Target, lineage-specific thermal regulator protein (possibly one domain of it): MPPSGDAPRVDVLPGTLEIIVLRVLATMGAQHAYGVAARIEQAADDAIRLNQGTLYPALVRLEQKGWIKGTWQTTENNREAKYYAITKAGTRGLAEQSEWWQRSAALVNRLLTDDAQ

Starting binder, a nanobody numbered sequentially along its chain: QVQLVESGGGLVQAGGTLKLSCAASGSISSFGLMAWYRQAPGKQRELVASILADGDTKYADSVKGRFTISKDNAENTLYLRMNSLKPEDTAVYYCKATEYGDDGAYDYWGQGTQVTVSS

This is the structural model for those sequences.
């Protein structure tokens, strides 16, 4: 059994953070980076802690692909924040990557588990 | 530094109701994520419910339909209304708030309030 206290943290699987970010933006609508991080951590029941070295590069890559679009807006505190929204290309990419991931995960699970049911 | 103080715990009969409060010493509107955790003796601390700054909630399966998380930004207070309490809900309940910033996320924890549900 794991030690008392907090449950063990897990790493995000390589190459999956971009899919997760796209899903968050598709569900919530436009969000700044902090909102994206909070939603991911909520959905993972605090099993994942994202840092700037992980989340911001994923946002940059998605924007470079044209799968999200960043727009600067002034907040109520007179501070500029960059809000990201998923694009039509991002929505298509999310759908394709989600299906591929589901098939791949199901295959791995079959190969790793006892098929005796 | 923000301090979180839980209250509203106590002894209650099975089937009863309690409402926990978590008062913050400062504004809670800046927290991206707030949550209630609980820990029974000898068990892992577990997430009970969480709420995003925009109000989106999530619940552990063991409490869905019985517990409700909410917050009041004007009173800087997080709540947990617990209905249909069971002896298995006996635990120390902790409030957690997460602040997101340029240098990462920082968690604030309360000291906990005891909930005891007798059969």
């Amino acid at each position: 059994m794991p030690p008392s206290g907090d449950a063990p943290r897990v790493d995000v699987l390589p190459g999956t953070l971009e899919i997760i970010v796209l899903r968050v933006l598709a569900t919530m609508g436009a969000q700044h980076a902090y909102g994206v991080a909070a939603r991911i951590e909520q959905a993972a029941d605090d099993a994942i802690r994202l840092n700037q070295g992980t989340l911001y590069p994923a946002l940059v890559r998605l924007e470079q692909k044209g799968w999200i679009k960043g727009t600067w807006q002034t907040t109520e505190n007179n501070r500029e924040a960059k809000y990201y929204a998923i694009t039509k290309a991002g929505t298509r990419g999310l759908a394709e990557q989600s299906e591929w991931w589901q098939r791949s995960a199901a295959l791995v699970n079959r190969l790793l588990t006892d098929d005796a049911q | 530094q923000v301090q979180l103080v839980e209250s509203g715990g106590g002894l209650v009969q099975a089937g009863g109701t309690l409402k926990l409060s978590c008062a913050a010493s400062g504004s809670i509107s800046s927290f991206g994520l707030m949550a209630w955790y609980r820990q029974a003796p000898g068990k892992q601390r577990e997430l009970v419910a969480s709420i995003l700054a925009d109000g989106d909630t999530k619940y552990a399966d063991s409490v869905k339909g019985r517990f409700t998380i909410s917050k009041d930004n004007a009173e800087n207070t997080l709540y947990l209304r617990m209905n249909s309490l069971k002896p298995e809900d006996t635990a120390v309940y902790y409030c957690k708030a997460t602040e997101y910033g340029d240098d990462g996320a920082y968690d604030y924890w309360g000291q906990g309030t005891q909930v005891t549900v007798s059969s």

The target site is a helical surface bearing Met28, Tyr34, Ala37, Ala38, Arg39, Glu41, Gln42 and Gln52. Loops add acidic Asp45 and Asp46, basic Arg49 and the N-terminal tail. All structures and outcomes here come from models, with no experimental test. Swaps are always in the binder, and each candidate is built on and compared with the best design so far.

## Candidate 1

What follows from p.Gly32Ala/p.Gly101Ala? Gly32 in CDR1 grazes target Ala38, and Gly101 in CDR3 grazes target Tyr34 and Gln52.

Prediction: The pair comes out far behind, with no reliable pose. One of these loops may need glycine's flexibility or resist an added methyl.

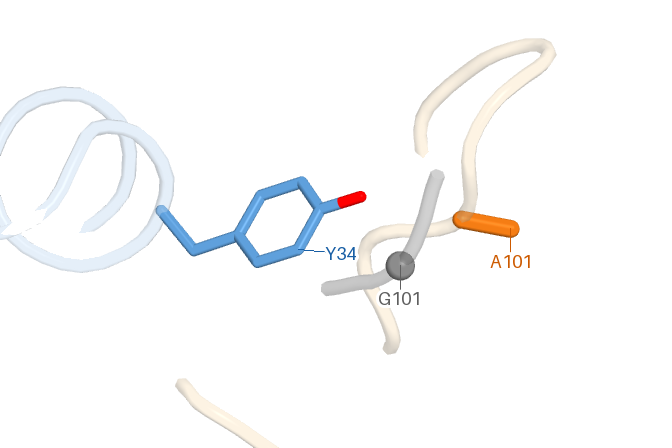
p.Gly101Ala beside target Tyr34, with the old side chain gray, the new one orange and target residues blue. In every panel, a dashed line is a polar contact in that particular model; a bond that most other predictions lack is treated as absent in the text.

## Candidate 2

How does p.Leu52Gln/p.Asp103Gln fare? Leu52 in CDR2 rests against target Ala38, Arg39 and Gln42, while Asp103 in CDR3 brushes target Gln52.

Prediction: It underperforms badly in silico and cannot be placed confidently. A polar amide may suit leucine's packing site poorly, though either swap could be responsible.

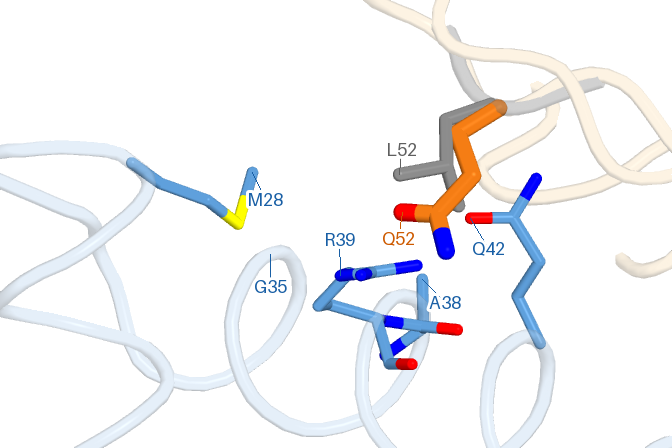
p.Leu52Gln overlaid on the earlier pose, near target Ala38, Arg39 and Gln42.

## Candidate 3

What does p.Tyr100Phe/p.Gly104Asp do in CDR3? Tyr100 lies against target Tyr34, Ala37, Ala38 and Glu41, hydrogen-bonding to the last. Gly104 skims target Gln52.

Prediction: The modelled interaction gets weaker. Phe100 keeps the packing but cannot make the hydrogen bond, and Asp104 stays peripheral. Binder Lys58, Asp102 and Ala105 also lose contacts, so the missing hydroxyl may be only part of the cost.

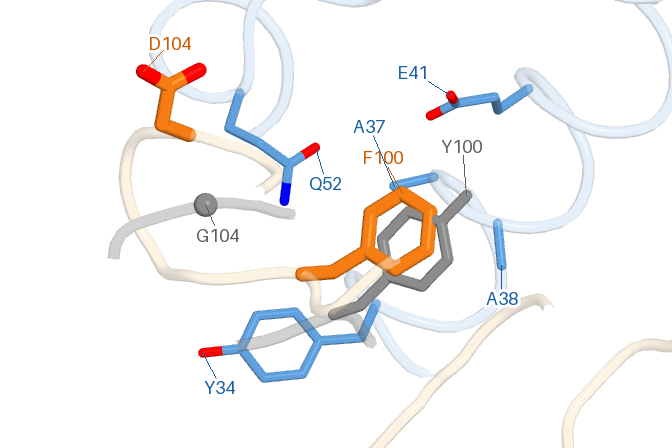
p.Tyr100Phe/p.Gly104Asp with target Tyr34, Glu41 and Gln52.

## Candidate 4

Where does p.Leu52Tyr/p.Asp102Gln lead? Leu52 covers target Ala38, Arg39 and Gln42, and Asp102 in CDR3 hydrogen-bonds to target Tyr34 through backbone and side chain.

Prediction: The candidate falls far behind, lacking a dependable pose. Tyrosine may be too bulky at 52, but its effect is not isolated.

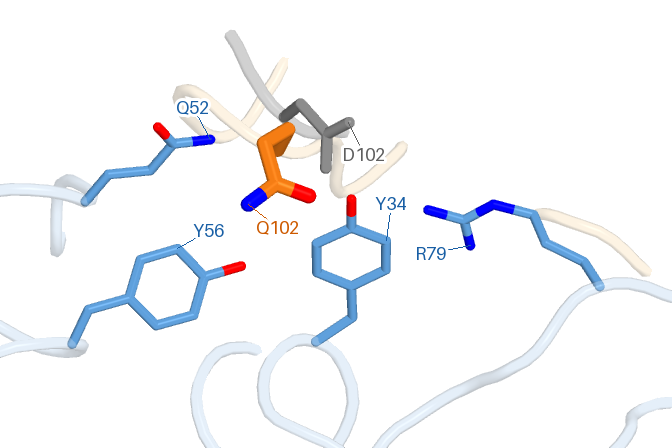
p.Asp102Gln overlaid on the earlier pose, near target Tyr34 and Gln52.

## Candidate 5

What about p.Gly32Asn/p.Asp102Pro? Gly32 just reaches target Ala38, and Asp102 makes two hydrogen bonds to target Tyr34.

Prediction: This pair comes out ahead, and both swaps are kept. Asn32 and Pro102 touch the target only lightly, the Asp102 bonds vanish, and binder Tyr100 stops packing against target Glu41. Contacts do not explain the gain; proline might steady CDR3.

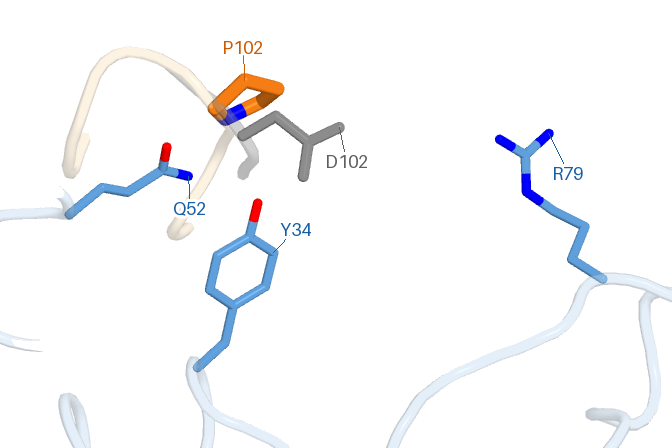
p.Asp102Pro near target Tyr34, Gln52 and Arg79.

## Candidate 6

How does p.Leu33Tyr/p.Pro102Asp compare? Leu33 in CDR1 sits against target Glu41 and Gln42, and Pro102 grazes target Tyr34 and Gln52.

Prediction: The modelled interaction gets much weaker. Yet Tyr33 additionally reaches target Asp46, Asp102 regains its bonds, and binder Asp56 forms a salt bridge with target Arg39. Crowding at 33 or a looser CDR3 may outweigh the extra contacts.

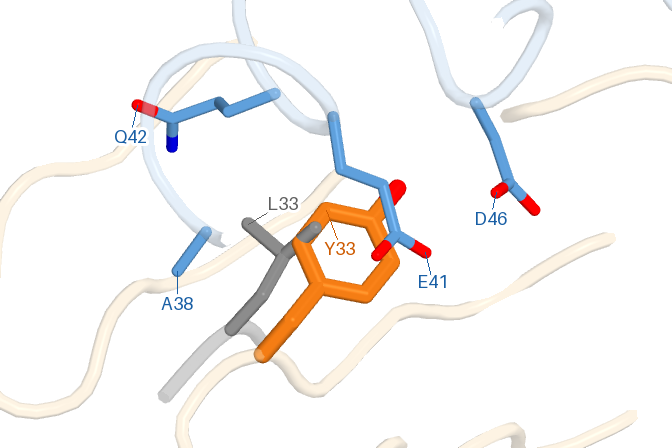
p.Leu33Tyr among target Glu41, Gln42 and Asp46.

## Candidate 7

What comes of p.Ile51Ala/p.Ala105Thr? Ile51 in CDR2 hardly meets target Gln42, while Ala105 in CDR3 nestles against target Arg49.

Prediction: The pair is predicted to be severely damaging, leaving the pose uncertain. Ala51 might undermine CDR2's support, or branched Thr105 might crowd the arginine.

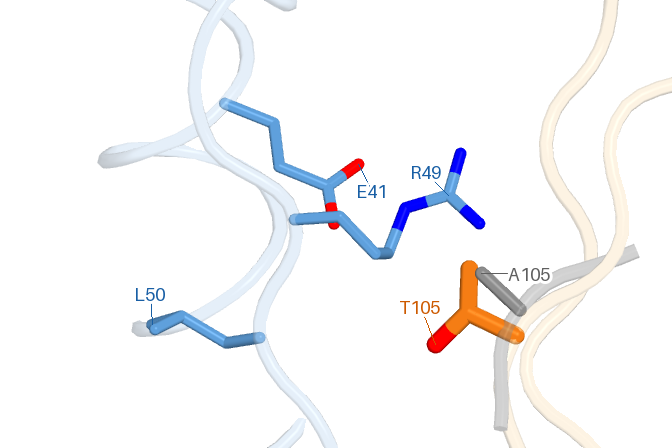
p.Ala105Thr near target Glu41, Arg49 and Leu50.

## Candidate 8

What happens with p.Thr98Ile? Thr98 in CDR3 lightly touches target Glu41 and Arg49.

Prediction: This single swap underperforms heavily in silico, without a trustworthy pose. A larger, hydrophobic side chain probably fits poorly beside these charges.

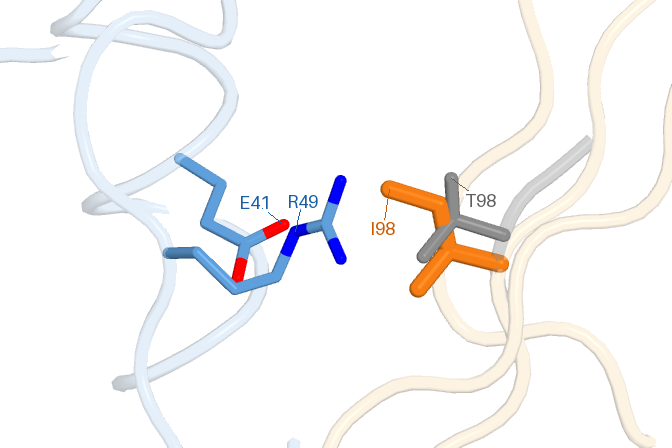
p.Thr98Ile beside target Glu41 and Arg49.

## Candidate 9

How does p.Leu52Glu/p.Thr98Asn perform? Leu52 leans on target Ala38, Arg39 and Gln42, and Thr98 skims target Glu41 and Arg49.

Prediction: It lands far behind, and no convincing complex emerges. Burying a charge at 52 may be costly, and 98 may need threonine's shape as well as its polarity.

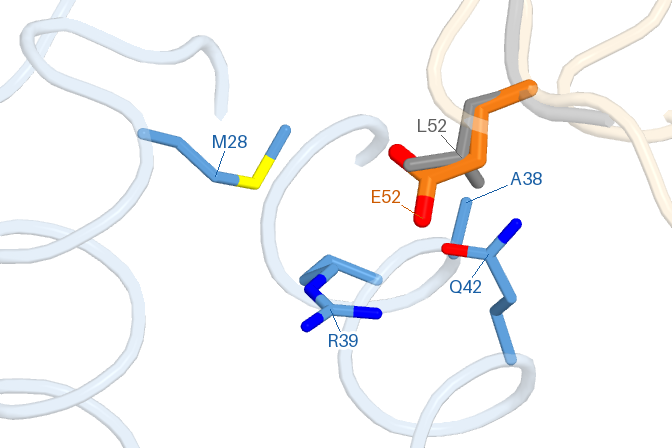
p.Leu52Glu overlaid on the earlier pose, near target Ala38, Arg39 and Gln42.

## Candidate 10

What is the effect of p.Tyr100Gly? Tyr100 now covers target Tyr34, Ala37 and Ala38, hydrogen-bonding to target Glu41 and the Ala37 backbone.

Prediction: The modelled interaction weakens drastically, and the pose becomes unreliable. Removing both ring and hydroxyl probably deprives CDR3 of its anchor.

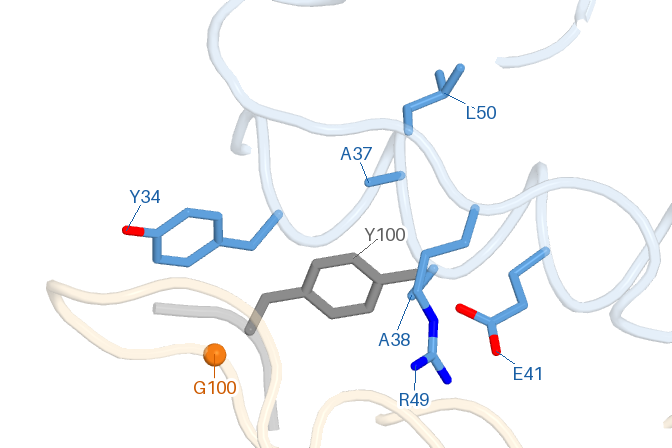
p.Tyr100Gly overlaid on the earlier pose, near target Tyr34, Ala37 and Glu41.

## Candidate 11

What does p.Tyr100Trp/p.Ala105Asp bring? Tyr100 packs and hydrogen-bonds along the target helix from Tyr34 to Glu41, and Ala105 abuts target Arg49.

Prediction: The candidate trails by a wide margin, with no settled pose. Tryptophan is larger and lacks the hydroxyl, while aspartate may not fit at 105 despite complementing the arginine's charge.

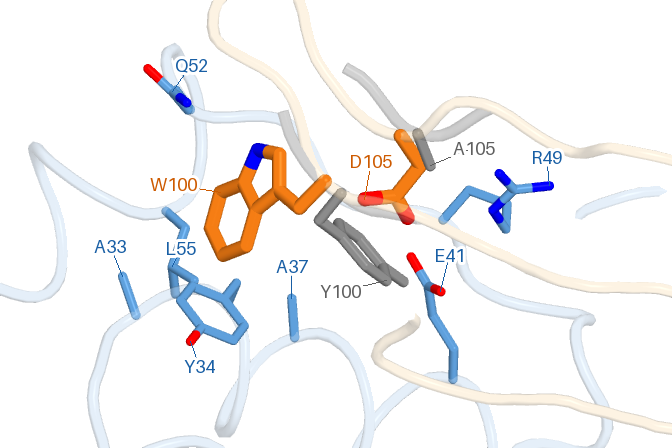
p.Tyr100Trp/p.Ala105Asp near target Tyr34, Glu41 and Arg49.

## Candidate 12

How does p.Ser50Gly turn out? Ser50 in CDR2 hydrogen-bonds to target Gln42.

Prediction: The swap is predicted to be very damaging, and placement is doubtful. Glycine has no hydroxyl, suggesting that this bond matters.

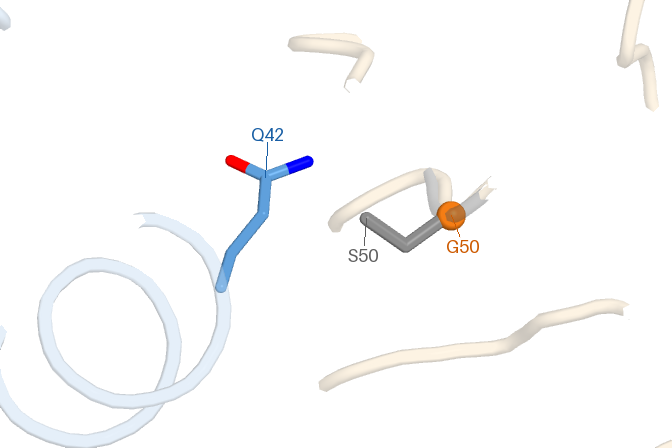
p.Ser50Gly overlaid on the earlier pose, beside target Gln42.

## Candidate 13

What results from p.Leu33Ile/p.Ser50Ile? Leu33 presses against target Glu41 and Gln42, and Ser50 bonds to the same glutamine.

Prediction: The pair comes out far behind, without a credible pose. Ile50 cannot supply the side-chain hydrogen bond, and branching at 33 may also disturb packing.

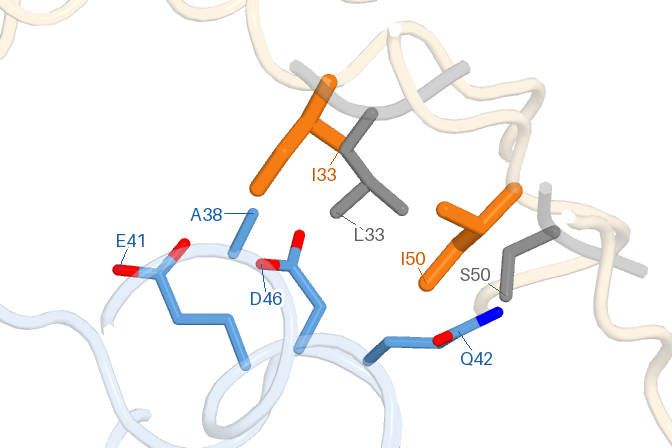
p.Leu33Ile/p.Ser50Ile near target Glu41, Gln42 and Asp46.

## Candidate 14

Where does p.Lys58Met/p.Tyr100Phe stand? Lys58 in CDR2 lies along target Gln42, bonds to the target Ala43 backbone and forms a salt bridge with target Asp45. Tyr100 bonds to target Ala37 and Glu41.

Prediction: It underperforms sharply in silico and has no clear pose. Both swaps keep hydrophobic bulk but remove polar groups, which probably help orient the binder.

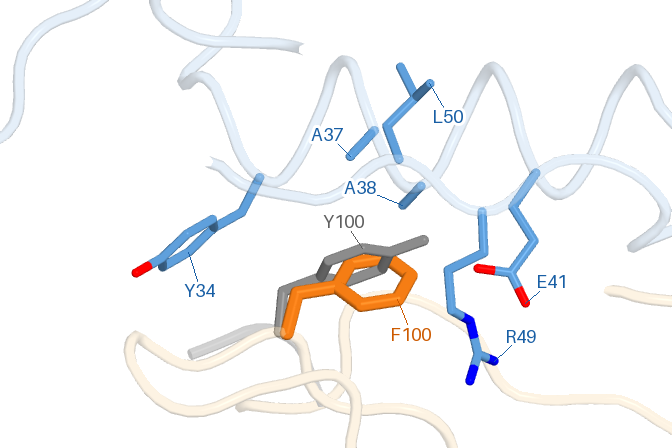
p.Tyr100Phe overlaid on the earlier pose, near target Tyr34, Ala37 and Glu41.

## Candidate 15

What follows from p.Tyr100Arg/p.Gly101Tyr? Tyr100 covers target Tyr34, Ala37 and Ala38 and bonds to Glu41. Gly101 now makes a backbone hydrogen bond to target Gln52.

Prediction: The modelled interaction becomes far weaker. Arg100 pairs with target Glu41 and bonds to the target Leu50 backbone, but leaves Ala38 and approaches positively charged Arg49. Tyr101 bonds to target Tyr34 instead of Gln52. Repulsion and lost packing may outweigh the salt bridge.

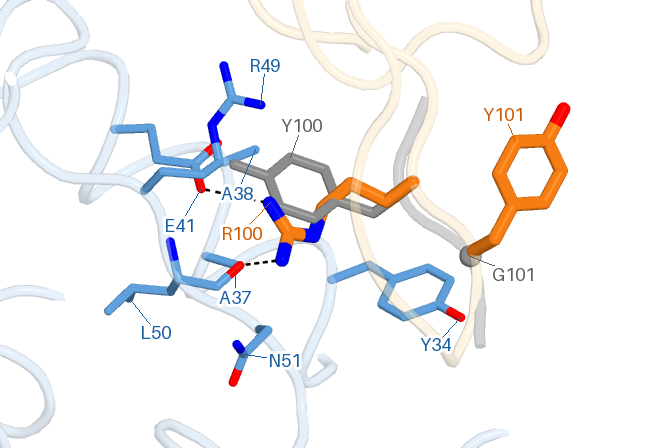
p.Tyr100Arg/p.Gly101Tyr with target Tyr34, Glu41 and Arg49.

## Candidate 16

How does p.Ser50Thr/p.Asp54Glu fare in CDR2? Ser50 bonds to target Gln42, while Asp54 brushes target Met28 and Gln31.

Prediction: The pair outperforms the best design so far in silico and is carried forward. Thr50 retains the bond, the longer Glu54 packs against target Met28 and bonds to Gln31, and binder Lys96 gains a salt bridge with target Glu41. Extra reach with the hydroxyl preserved may explain it, though neither swap is tested alone.

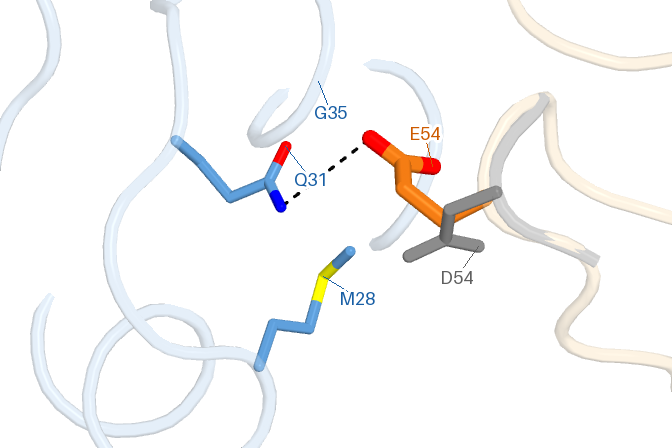
p.Asp54Glu near target Met28, Gln31 and Gly35.

## Candidate 17

What does p.Asp56Asn change? Asp56 in CDR2 makes a backbone hydrogen bond to target Gln42.

Prediction: The swap is predicted to be advantageous and is retained. Asn56 makes the same bond, so contacts offer no explanation. Shedding a negative charge near binder Glu54 may help.

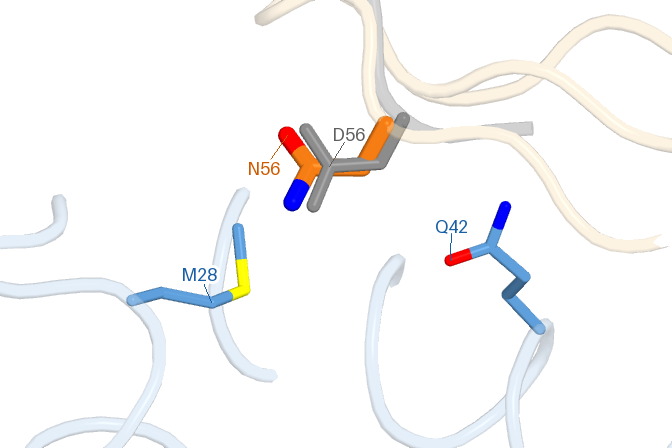
p.Asp56Asn beside target Met28 and Gln42.

## Candidate 18

What about p.Asp107Trp? Asp107 in CDR3 forms a salt bridge with target Arg49.

Prediction: This candidate comes out far behind. Trp107 only grazes target Glu41 and Arg49, and binder Ala105 leaves the arginine. Binder Thr98 gains contacts with target Glu41, which apparently cannot replace the lost charge pair.

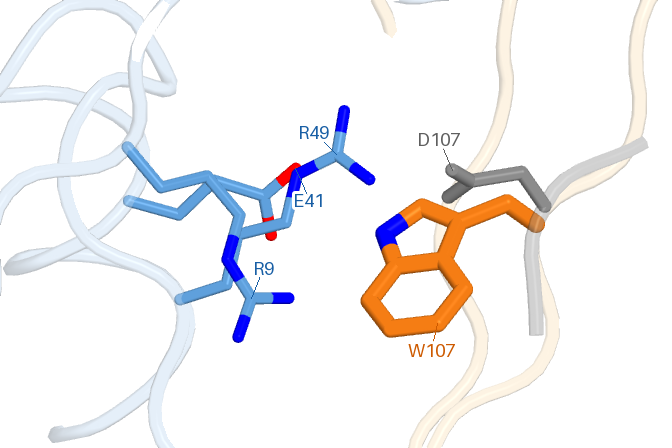
p.Asp107Trp near target Arg9, Glu41 and Arg49.

## Candidate 19

How does p.Leu52Ile/p.Tyr100Arg compare? Leu52 now spans target Met28, Ala38, Arg39 and Gln42. Tyr100 covers target Tyr34, Ala37 and Ala38 and bonds to Glu41.

Prediction: The modelled interaction gets weaker. Ile52 loses target Met28, while Arg100 again pairs with target Glu41, leaves Ala38 and nears Arg49. Poorer packing and repulsion probably outweigh the contacts gained by binder Thr50, Glu54 and Gly101.

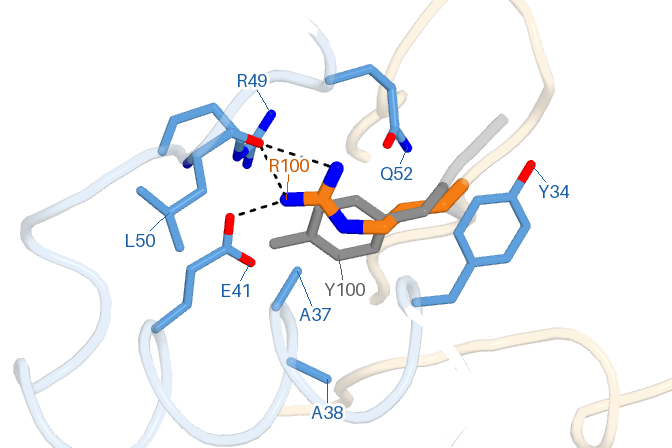
p.Tyr100Arg among target Tyr34, Glu41 and Arg49.

## What this target wants

Candidate 17 is the best overall, with a confidently modelled interface, and it comes out far ahead of the start in the prediction. It carries p.Gly32Asn/p.Ser50Thr/p.Asp54Glu/p.Asp56Asn/p.Asp102Pro.

Final sequence: QVQLVESGGGLVQAGGTLKLSCAASGSISSFNLMAWYRQAPGKQRELVATILAEGNTKYADSVKGRFTISKDNAENTLYLRMNSLKPEDTAVYYCKATEYGPDGAYDYWGQGTQVTVSS

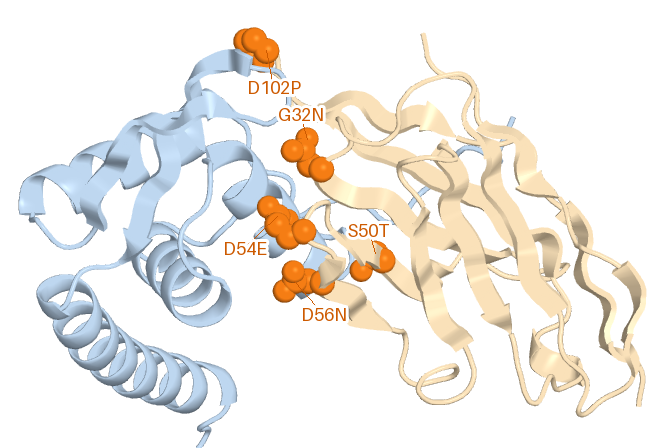
The final complex, with the target pale blue, the binder pale orange and side chains differing from the start as orange spheres.

The predictions favor a binder that surrounds target Gln42 with leucines at 33 and 52, a small hydroxyl side chain at 50, Asn56 and Lys58. Binder Tyr100 supplies a ring and a hydroxyl to the helix from target Tyr34 to Glu41, and no candidate replacing it keeps pace.

Charges are matched around this core: binder Lys58 with target Asp45, binder Lys96 with target Asp46, and binder Asp107 with target Arg49. In the framework, binder Tyr37 and Arg45 engage target Asp46 and Asp6, respectively.

The modelled gains come from conservative CDR2 swaps and from Asn32 together with Pro102. The predictions discourage losing the hydroxyl at 50 or the acid at 107 and, less conclusively, enlarging Thr98, Gly101 or Ala105, placing polar or bulky residues at 52, or adding positive charge beside target Arg49.